Biochemist: This site on isopentenyl-diphosphate Delta-isomerase, from an unclassified gammaproteobacterium, asks a binder to pair with a strand edge and cover greasy side chains scattered among charges.

The target is MSKHPVSSPEEELILVDSSDKSIGYLSKLEAHQGTGTLHRAFSVFLFNKKGQLLLQQRSREKLLWPLFWSNSCCSPPRSGESPEKAVHRRLREELGVSSRVSFLFKFEYKAAFKDIGTEHELCWVWAGKIEEKNLSFNPSEIEAIRFVFPEELDSELARNGDQYTPWIKIEWQRIKEEYMSSIKDILV

The starting 67-residue minibinder is KEYSFIYRQRSPDGEEIEVTFREESDDDDDDDDVFEIFEFFKRLFRKLASWFFDDDDDEIEISMREQ

Here is the predicted structure of the unmutated complex.
Amino acid sequence: MSKHPVSSPEEELILVDSSDKSIGYLSKLEAHQGTGTLHRAFSVFLFNKKGQLLLQQRSREKLLWPLFWSNSCCSPPRSGESPEKAVHRRLREELGVSSRVSFLFKFEYKAAFKDIGTEHELCWVWAGKIEEKNLSFNPSEIEAIRFVFPEELDSELARNGDQYTPWIKIEWQRIKEEYMSSIKDILV
Amino acid sequence: KEYSFIYRQRSPDGEEIEVTFREESDDDDDDDDVFEIFEFFKRLFRKLASWFFDDDDDEIEISMREQ
């Protein structure tokens, strides 16, 4: 299997306004210039049958937040992709899995990483189930993985929060407050 | 009606984060419903503040806007 990065600076992202209306396209390179250009993205939270969340440590090759721990998978859709198609494509490319996913909520965030770059995303948050035997992560994108129970993630964020991406903190807090019944339904 | 619930935090180092959740409320304009939603997001945002930066030195803003 090729070990090439699955993202390129030339791929086209979907630009949106704050109401999630598609307003155009821009290359990944151009979208991240300056203070960032608002574009669509997704985050996926995958749980195994024991109820443990799959965490990834971002590869040392990532420009933004290298070696930070984060949710199972996140990426921008490419131009022309439906939201669910983009999720399934990236799950295959990055994790080697074909999980079904359920949409939870959208949110917008803007976060700078040092003086290196800025993410400005309208993010669709999804949850799904993963069968661990099928997992085969792409080392060009992922440095390491962990499976943690929700209570273990709470402890990690409290003790080692500076090792976690800003978006997992936001997403996890809302999931805990509002979407745990949805997660339980996914695992039945 | 649609409401935006906005959190901004900036550290003395210049690190910053901005978060927006958009929620729809029923057209009946029930102030109690909007108040409960805003209280939910205020609780969520206060927990986030404890995870990002030193609270004493940070600039934090929480707001709500109606579209």
């Amino acid at each position: 299997m090729s070990k090439h990065p699955v993202s390129s600076p030339e791929e086209e992202l979907i630009l949106v306004d704050s109401s999630d209306k598609s307003i155009g396209y821009l290359s990944k390179l151009e979208a991240h210039q300056g203070t960032g250009t608002l574009h669509r993205a997704f985050s996926v939270f995958l749980f195994n049958k024991k109820g443990q969340l799959l965490l990834q440590q971002r590869s040392r090759e990532k420009l933004l937040w290298p070696l930070f721990w984060s949710n199972s998978c996140c990426s921008p859709p490419r131009s022309g992709e439906s939201p669910e198609k983009a999720v399934h494509r990236r799950l295959r490319e990055e994790l080697g899995v074909s999980s079904r996913v359920s949409f939870l909520f959208k949110f917008e965030y803007k976060a700078a990483f040092k003086d290196i770059g800025t993410e400005h995303e309208l993010c669709w948050v999804w949850a799904g189930k993963i069968e661990e035997k099928n997992l085969s992560f792409n080392p060009s994108e992922i440095e390491a993985i962990r499976f943690v129970f929700p209570e273990e993630l709470d402890s990690e964020l409290a003790r080692n929060g500076d090792q976690y991406t800003p978006w997992i903190k936001i997403e996890w807090q809302r999931i805990k407050e509002e979407y745990m019944s949805s997660i339980k339904d996914i695992l039945v | 009606k649609e409401y935006s619930f906005i959190y901004r935090q900036r550290s003395p180092d210049g690190e910053e984060i901005e978060v927006t959740f958009r929620e729809e409320s029923d057209d009946d304009d029930d102030d109690d419903d909007v108040f409960e939603i805003f209280e939910f997001f205020k609780r969520l945002f206060r927990k986030l503040a404890s995870w990002f930066f030193d609270d004493d030195d940070d600039e934090i803003e929480i707001s709500m806007r109606e579209q």

Structural biologist: Every structure and binding effect here is computed, not measured. The binder's second strand pairs with target E108 and K110, while its helix lies against the target helix bearing I170 and R174. Residues numbered above 100 are the target's, as are S18 and S19; the rest are the binder's.

Biochemist: Initially, I17 touches A111, T20 pairs with E108, F41 contacts R174, and L44 contacts Q173 and R174. Is predicted binding lower or higher after I17→V/T20→D/F41→L/L44→M?

Structural biologist: Much lower. D20 keeps the backbone pairing but puts negative charge beside E108, and L41 loses R174. Both plausibly hurt, although M44 additionally reaches E177.

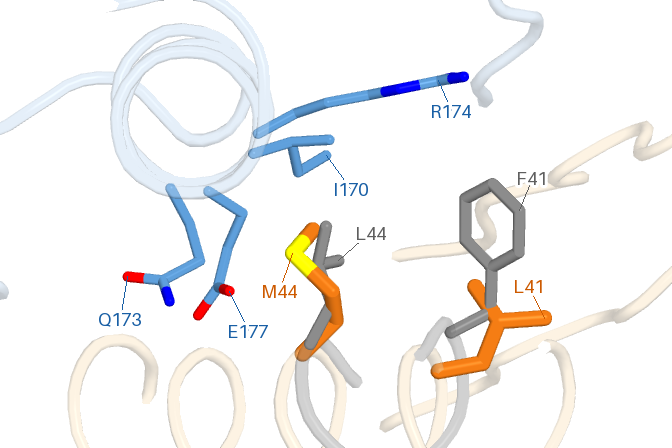
L44→M and F41→L near Q173, R174 and E177, with old side chains gray, new ones orange and target residues blue. The close-ups each come from a single predicted structure, whose polar contacts are dashed; only those that persist from model to model count as bonds in the text.

Biochemist: E18 pairs with the K110 backbone, and V19 rests on I170. If the incumbent, still our starting design, acquires I17→V/E18→Y/V19→Q, which way does binding move?

Structural biologist: Sharply downward, the prediction says, with no reliable pose. Polar glutamine may suit I170 poorly, but it isn't tested alone.

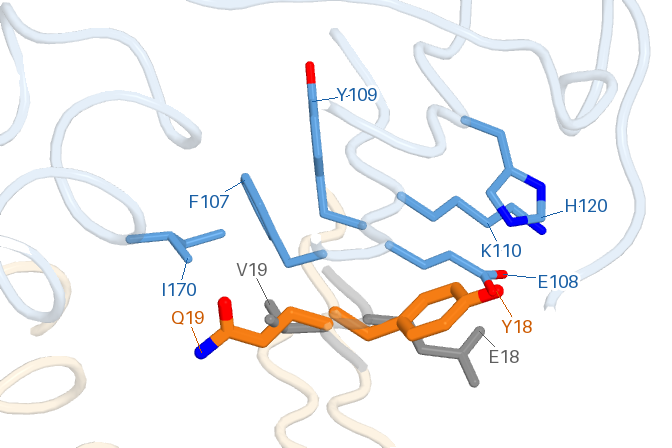
V19→Q and E18→Y near Y109, K110 and I170.

Biochemist: F21 covers F105, F107, I170 and R174; F40 meets E177 and E178; L48 meets I170 and Q173. Does F21→L/F40→Y/F41→I/L48→Y improve or spoil binding?

Structural biologist: It is predicted to spoil it. Y40 hydrogen-bonds to E178, but L21 only grazes R174, I41 loses contact, and Y48 keeps just I170. Losing the rings at 21 and 41 probably leaves the surface less well covered.

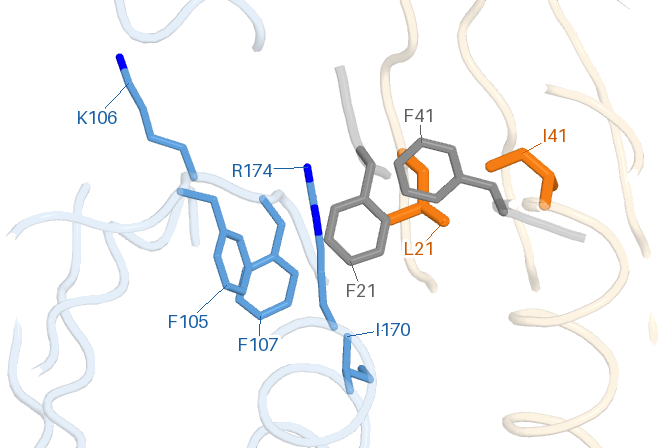
F21→L and F41→I near F105, F107 and R174.

Biochemist: F52 sits against P166, K169 and I170. Is F21→E/L44→Q/F52→D better, worse or the same?

Structural biologist: Far worse in the model, which cannot place it confidently. Polar groups replacing hydrophobic ones would presumably be costly to strip of water.

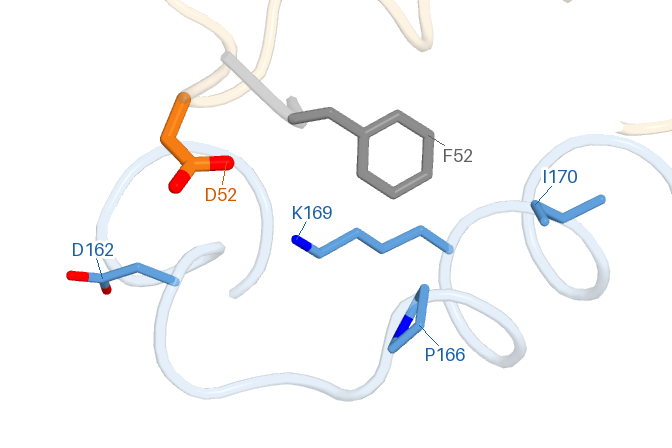
F52→D near P166, K169 and I170, with the variant laid onto the earlier pose.

Biochemist: E2 grazes S19, L48 lies on I170 and Q173, and F53 has no stable contact. How does E2→T/L48→I/F53→P fare?

Structural biologist: It fares better computationally and becomes the incumbent. I48 keeps leucine's partners, while T2 and P53 make no lasting contact. R22 gains a salt bridge to E108, and F52 leaves I170. The bridge may help, but no single mutation can take credit.

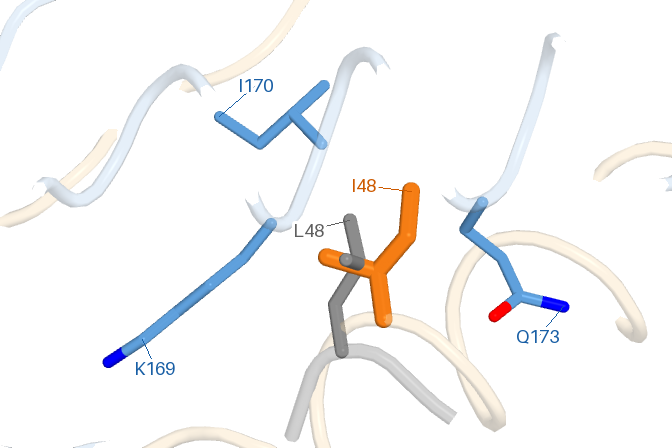
L48→I near K169, I170 and Q173.

Biochemist: R22 now touches S18 and bridges to E108. Is binding lower or higher after V19→I/R22→D/L44→F/F52→Y, which also alters contacts with I170, R174 and P166?

Structural biologist: Much lower, by prediction. I19 and F44 keep their partners, but D22 forfeits the bridge, Y52 loses P166, and F41 slips off R174. Acid near E108 is one suspect.

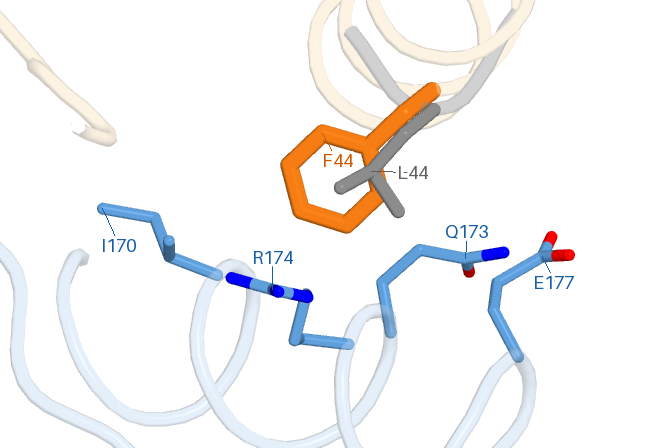
L44→F near Q173, R174 and E177.

Biochemist: E23 forms a salt bridge with R174, and K47 with E177. If the incumbent acquires E23→R/F40→H/K47→N/F52→A, where does binding go?

Structural biologist: Downward, the model suggests. R23 bridges to E178 but sits near like-charged R174. H40 and N47 hydrogen-bond to E178 and E177 respectively, while A52 loses contact. The new polar bonds apparently don't repay the losses.

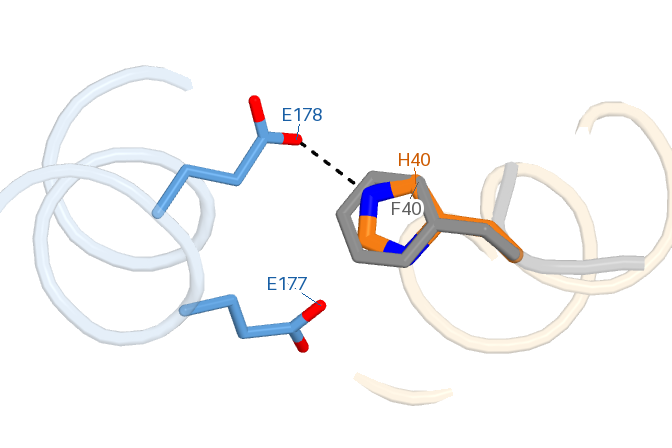
F40→H near E177 and E178.

Biochemist: E18 pairs with K110, R22 bridges to E108, and I48 covers I170. Does E18→Q/R22→E/I48→E improve or spoil binding?

Structural biologist: It spoils predicted binding badly, and no credible pose emerges. Carboxylates would likely be unwelcome both beside E108 and against hydrophobic I170.

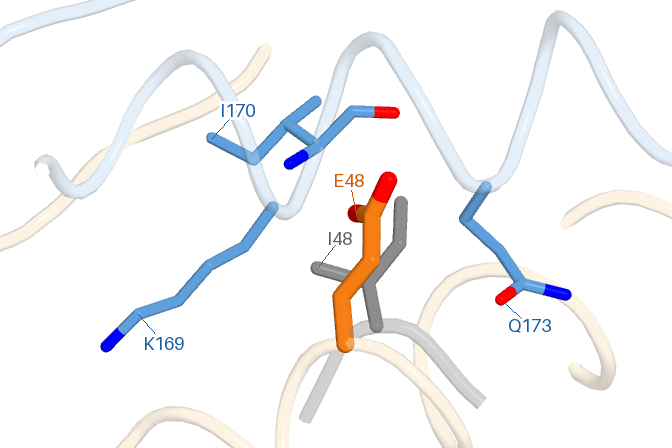
I48→E near K169, I170 and Q173.

Biochemist: W51 touches L157, A158 and K169, while Y7, D29 and I37 have no steady partners. Is Y7→F/D29→F/I37→V/W51→L better, worse or the same?

Structural biologist: Better, as modelled, so it is the new incumbent. L51 trades A158 for Q173 and keeps a backbone hydrogen bond with K169, while K47 shifts its packing from Q173 to E177. Leucine may fit more comfortably, though the other mutations, still out of contact, could act through the fold.

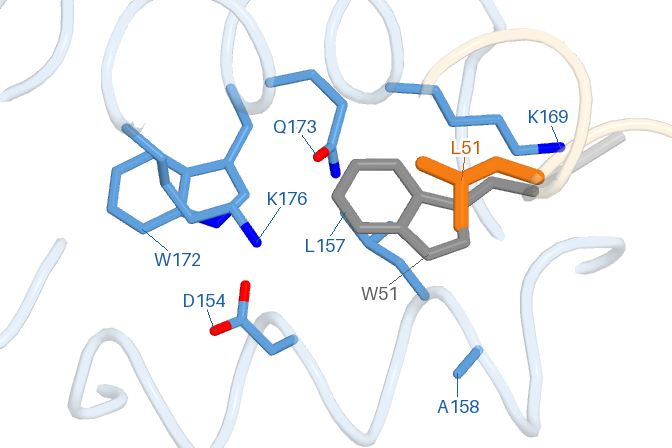
W51→L near L157, A158, K169 and Q173.

Biochemist: E16 brushes K110 through A112, while E23, F41 and L44 all engage R174. How does E16→R/E23→P/F41→L/L44→K fare?

Structural biologist: It fares far worse in prediction, with no dependable pose. Proline removes the salt bridge and may disturb the strand, while lysine would bring positive charge toward R174.

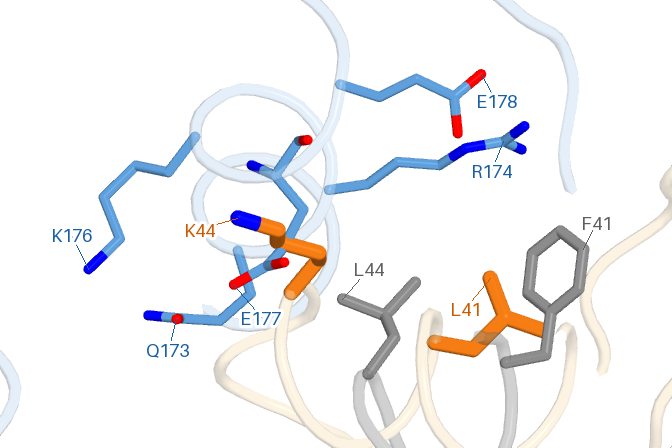
L44→K and F41→L near Q173, R174 and E177, with the variant laid onto the earlier pose.

Biochemist: F40 spans E177 and E178, R22 bridges to E108, and L51 meets L157, K169 and Q173. Is binding lower or higher after E16→S/R22→H/F40→M/L51→M?

Structural biologist: Computed binding is lower. S16 remains peripheral and M51 keeps leucine's contacts. H22 offers E108 only a hydrogen bond and M40 loses E177, making them likelier causes.

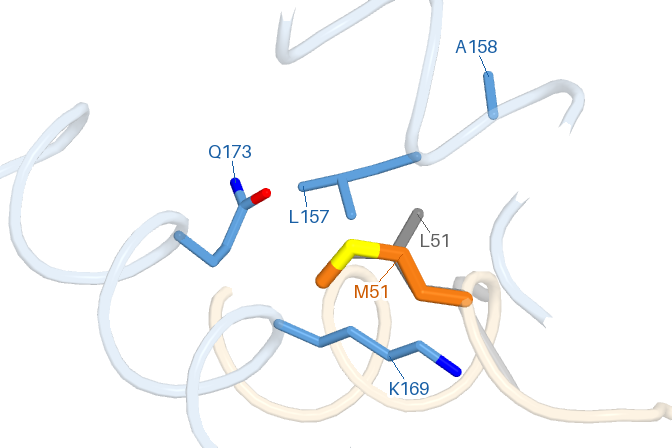
L51→M near L157, K169 and Q173.

Biochemist: I17 now only skims the target, V19 rests on I170, and E18 and T20 provide the strand pairing. If the incumbent acquires I17→Y/E18→A/V19→H/T20→M, where does binding move?

Structural biologist: Steeply downward, in the model. The pairing survives, H19 adds Y109 and M20 lies against E108, though R22 loses its bridge. The contacts don't explain so large a drop.

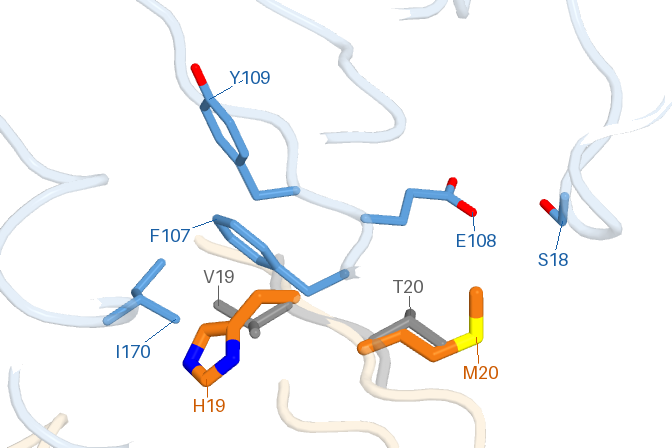
V19→H and T20→M near E108, Y109 and I170.

Biochemist: F21 covers F105, F107 and R174, and F52 covers P166 and K169. Does E18→R/F21→A/L44→M/F52→S improve or spoil binding?

Structural biologist: It is expected to spoil it severely. R18 and M44 keep the old contacts, but A21 and S52 lose nearly everything, and the R22 and K47 salt bridges disappear. The small side chains probably leave hydrophobic surface uncovered.

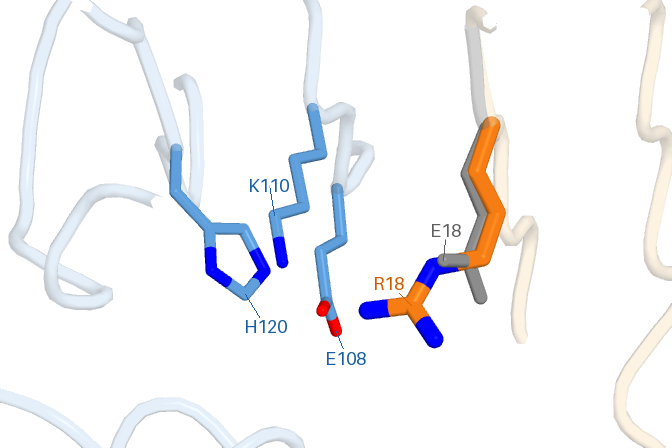
E18→R near E108, K110 and H120.

Biochemist: I48, L51 and F52 together surround K169 and I170. Is E18→L/I48→M/L51→A/F52→W better, worse or the same?

Structural biologist: Worse, by prediction. L18 and M48 preserve their contacts, but A51 loses Q173 and the K169 hydrogen bond, W52 trades P166 for I170, and R22 loses its bridge. Shape may matter here as well as greasiness.

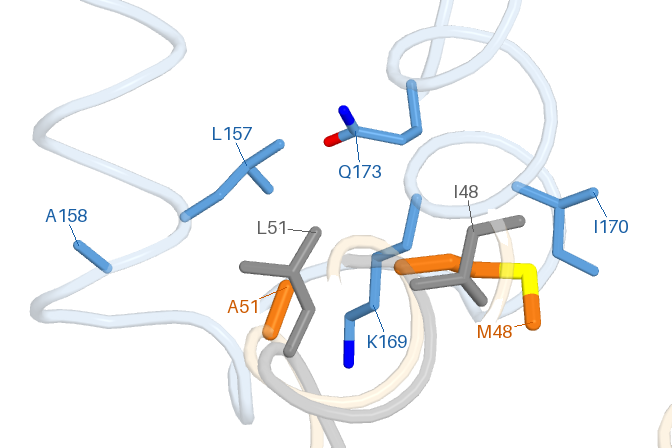
L51→A and I48→M near L157, K169, I170 and Q173.

Biochemist: P12, S50, D54 and Q67 have no stable target contacts. How does P12→S/S50→K/D54→S/Q67→E fare?

Structural biologist: About equally in the model, so the incumbent stays. The replacements also remain out of contact. R22 exchanges its bridge for a hydrogen bond to the S18 backbone, suggesting the bridge isn't essential.

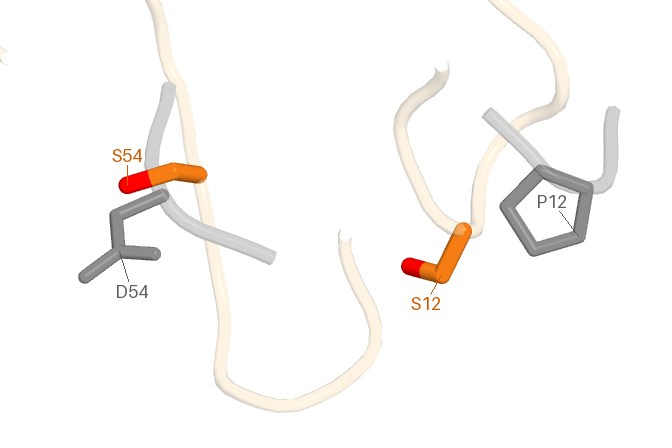
P12→S and D54→S, with no target residue close enough to draw.

Biochemist: D26, F35, D54 and D58 likewise lack steady partners. Is binding lower or higher after D26→P/F35→Q/D54→S/D58→T?

Structural biologist: Higher, as predicted, and this becomes the incumbent. None of the new residues makes a lasting contact, though R22 gains the S18 backbone bond. Contacts don't account for the gain; a stiffer loop or reduced negative charge might.

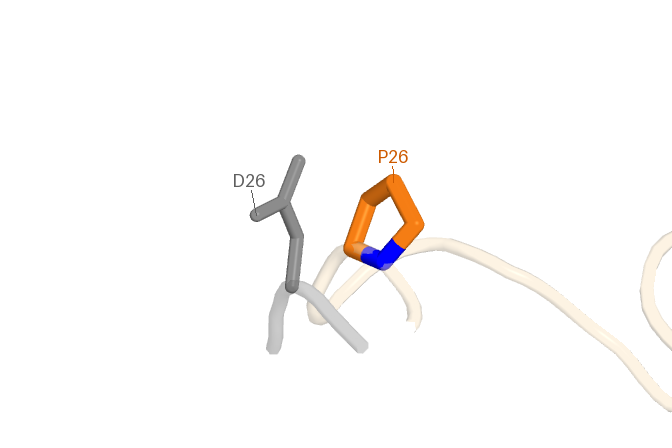
D26→P, with no target residue close enough to draw.

Biochemist: E16 is peripheral, while L44 covers Q173 and R174, and L51 and F52 flank K169. If the incumbent acquires E16→K/L44→Q/L51→D/F52→H, where does binding go?

Structural biologist: Far downward, the prediction says. K16 pairs with the A112 backbone, but Q44 trades R174 for E177, D51 keeps only L157, and H52 loses contact. Extra strand pairing seems unable to replace hydrophobic packing.

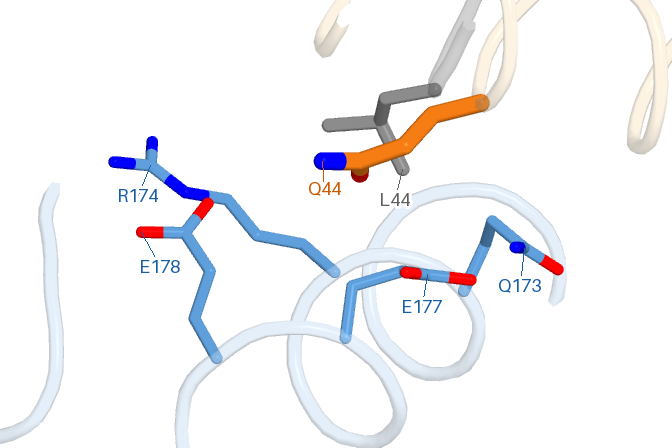
L44→Q near Q173, R174 and E177.

Biochemist: Which design comes out best overall?

Structural biologist: The one combining E2→T/L48→I/F53→P, Y7→F/D29→F/I37→V/W51→L and D26→P/F35→Q/D54→S/D58→T. Its modelled interface is confident, and its predicted binding far exceeds the start's.

Its sequence is KTYSFIFRQRSPDGEEIEVTFREESPDDFDDDDVQEVFEFFKRLFRKIASLFPSDDDTEIEISMREQ

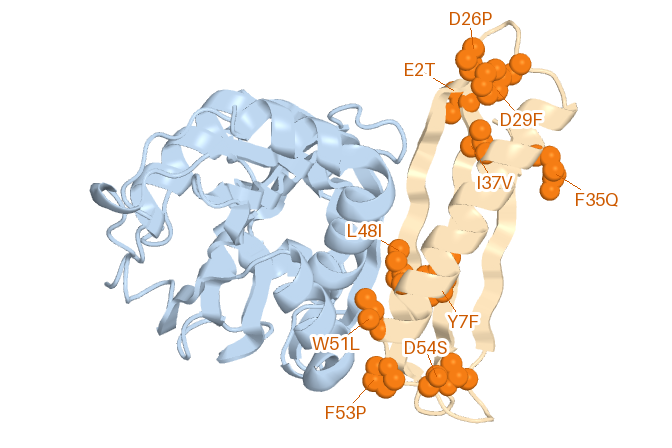
The final complex, with the target pale blue, the binder pale orange and side chains differing from the start as orange spheres.

Biochemist: So what does this target want?

Structural biologist: The predictions favor a strand whose positions 18 and 20 pair with K110 and E108, with valine at 19 on I170 and phenylalanine at 21 across F105 and F107. They favor hydrophobic coverage of the target helices: phenylalanines at 40, 41 and 52, and branched aliphatic residues at 44, 48 and 51. Around the edge, E23 complements R174, K47 complements E177, and R22 reaches S18 or E108.

Since mutations always come in groups, each preference is an inference. Still, the predictions argue against acids at 20 or 22, positive charge beside R174, and small or polar replacements at 21, 51 and 52, or polar ones at 19, 44 and 48.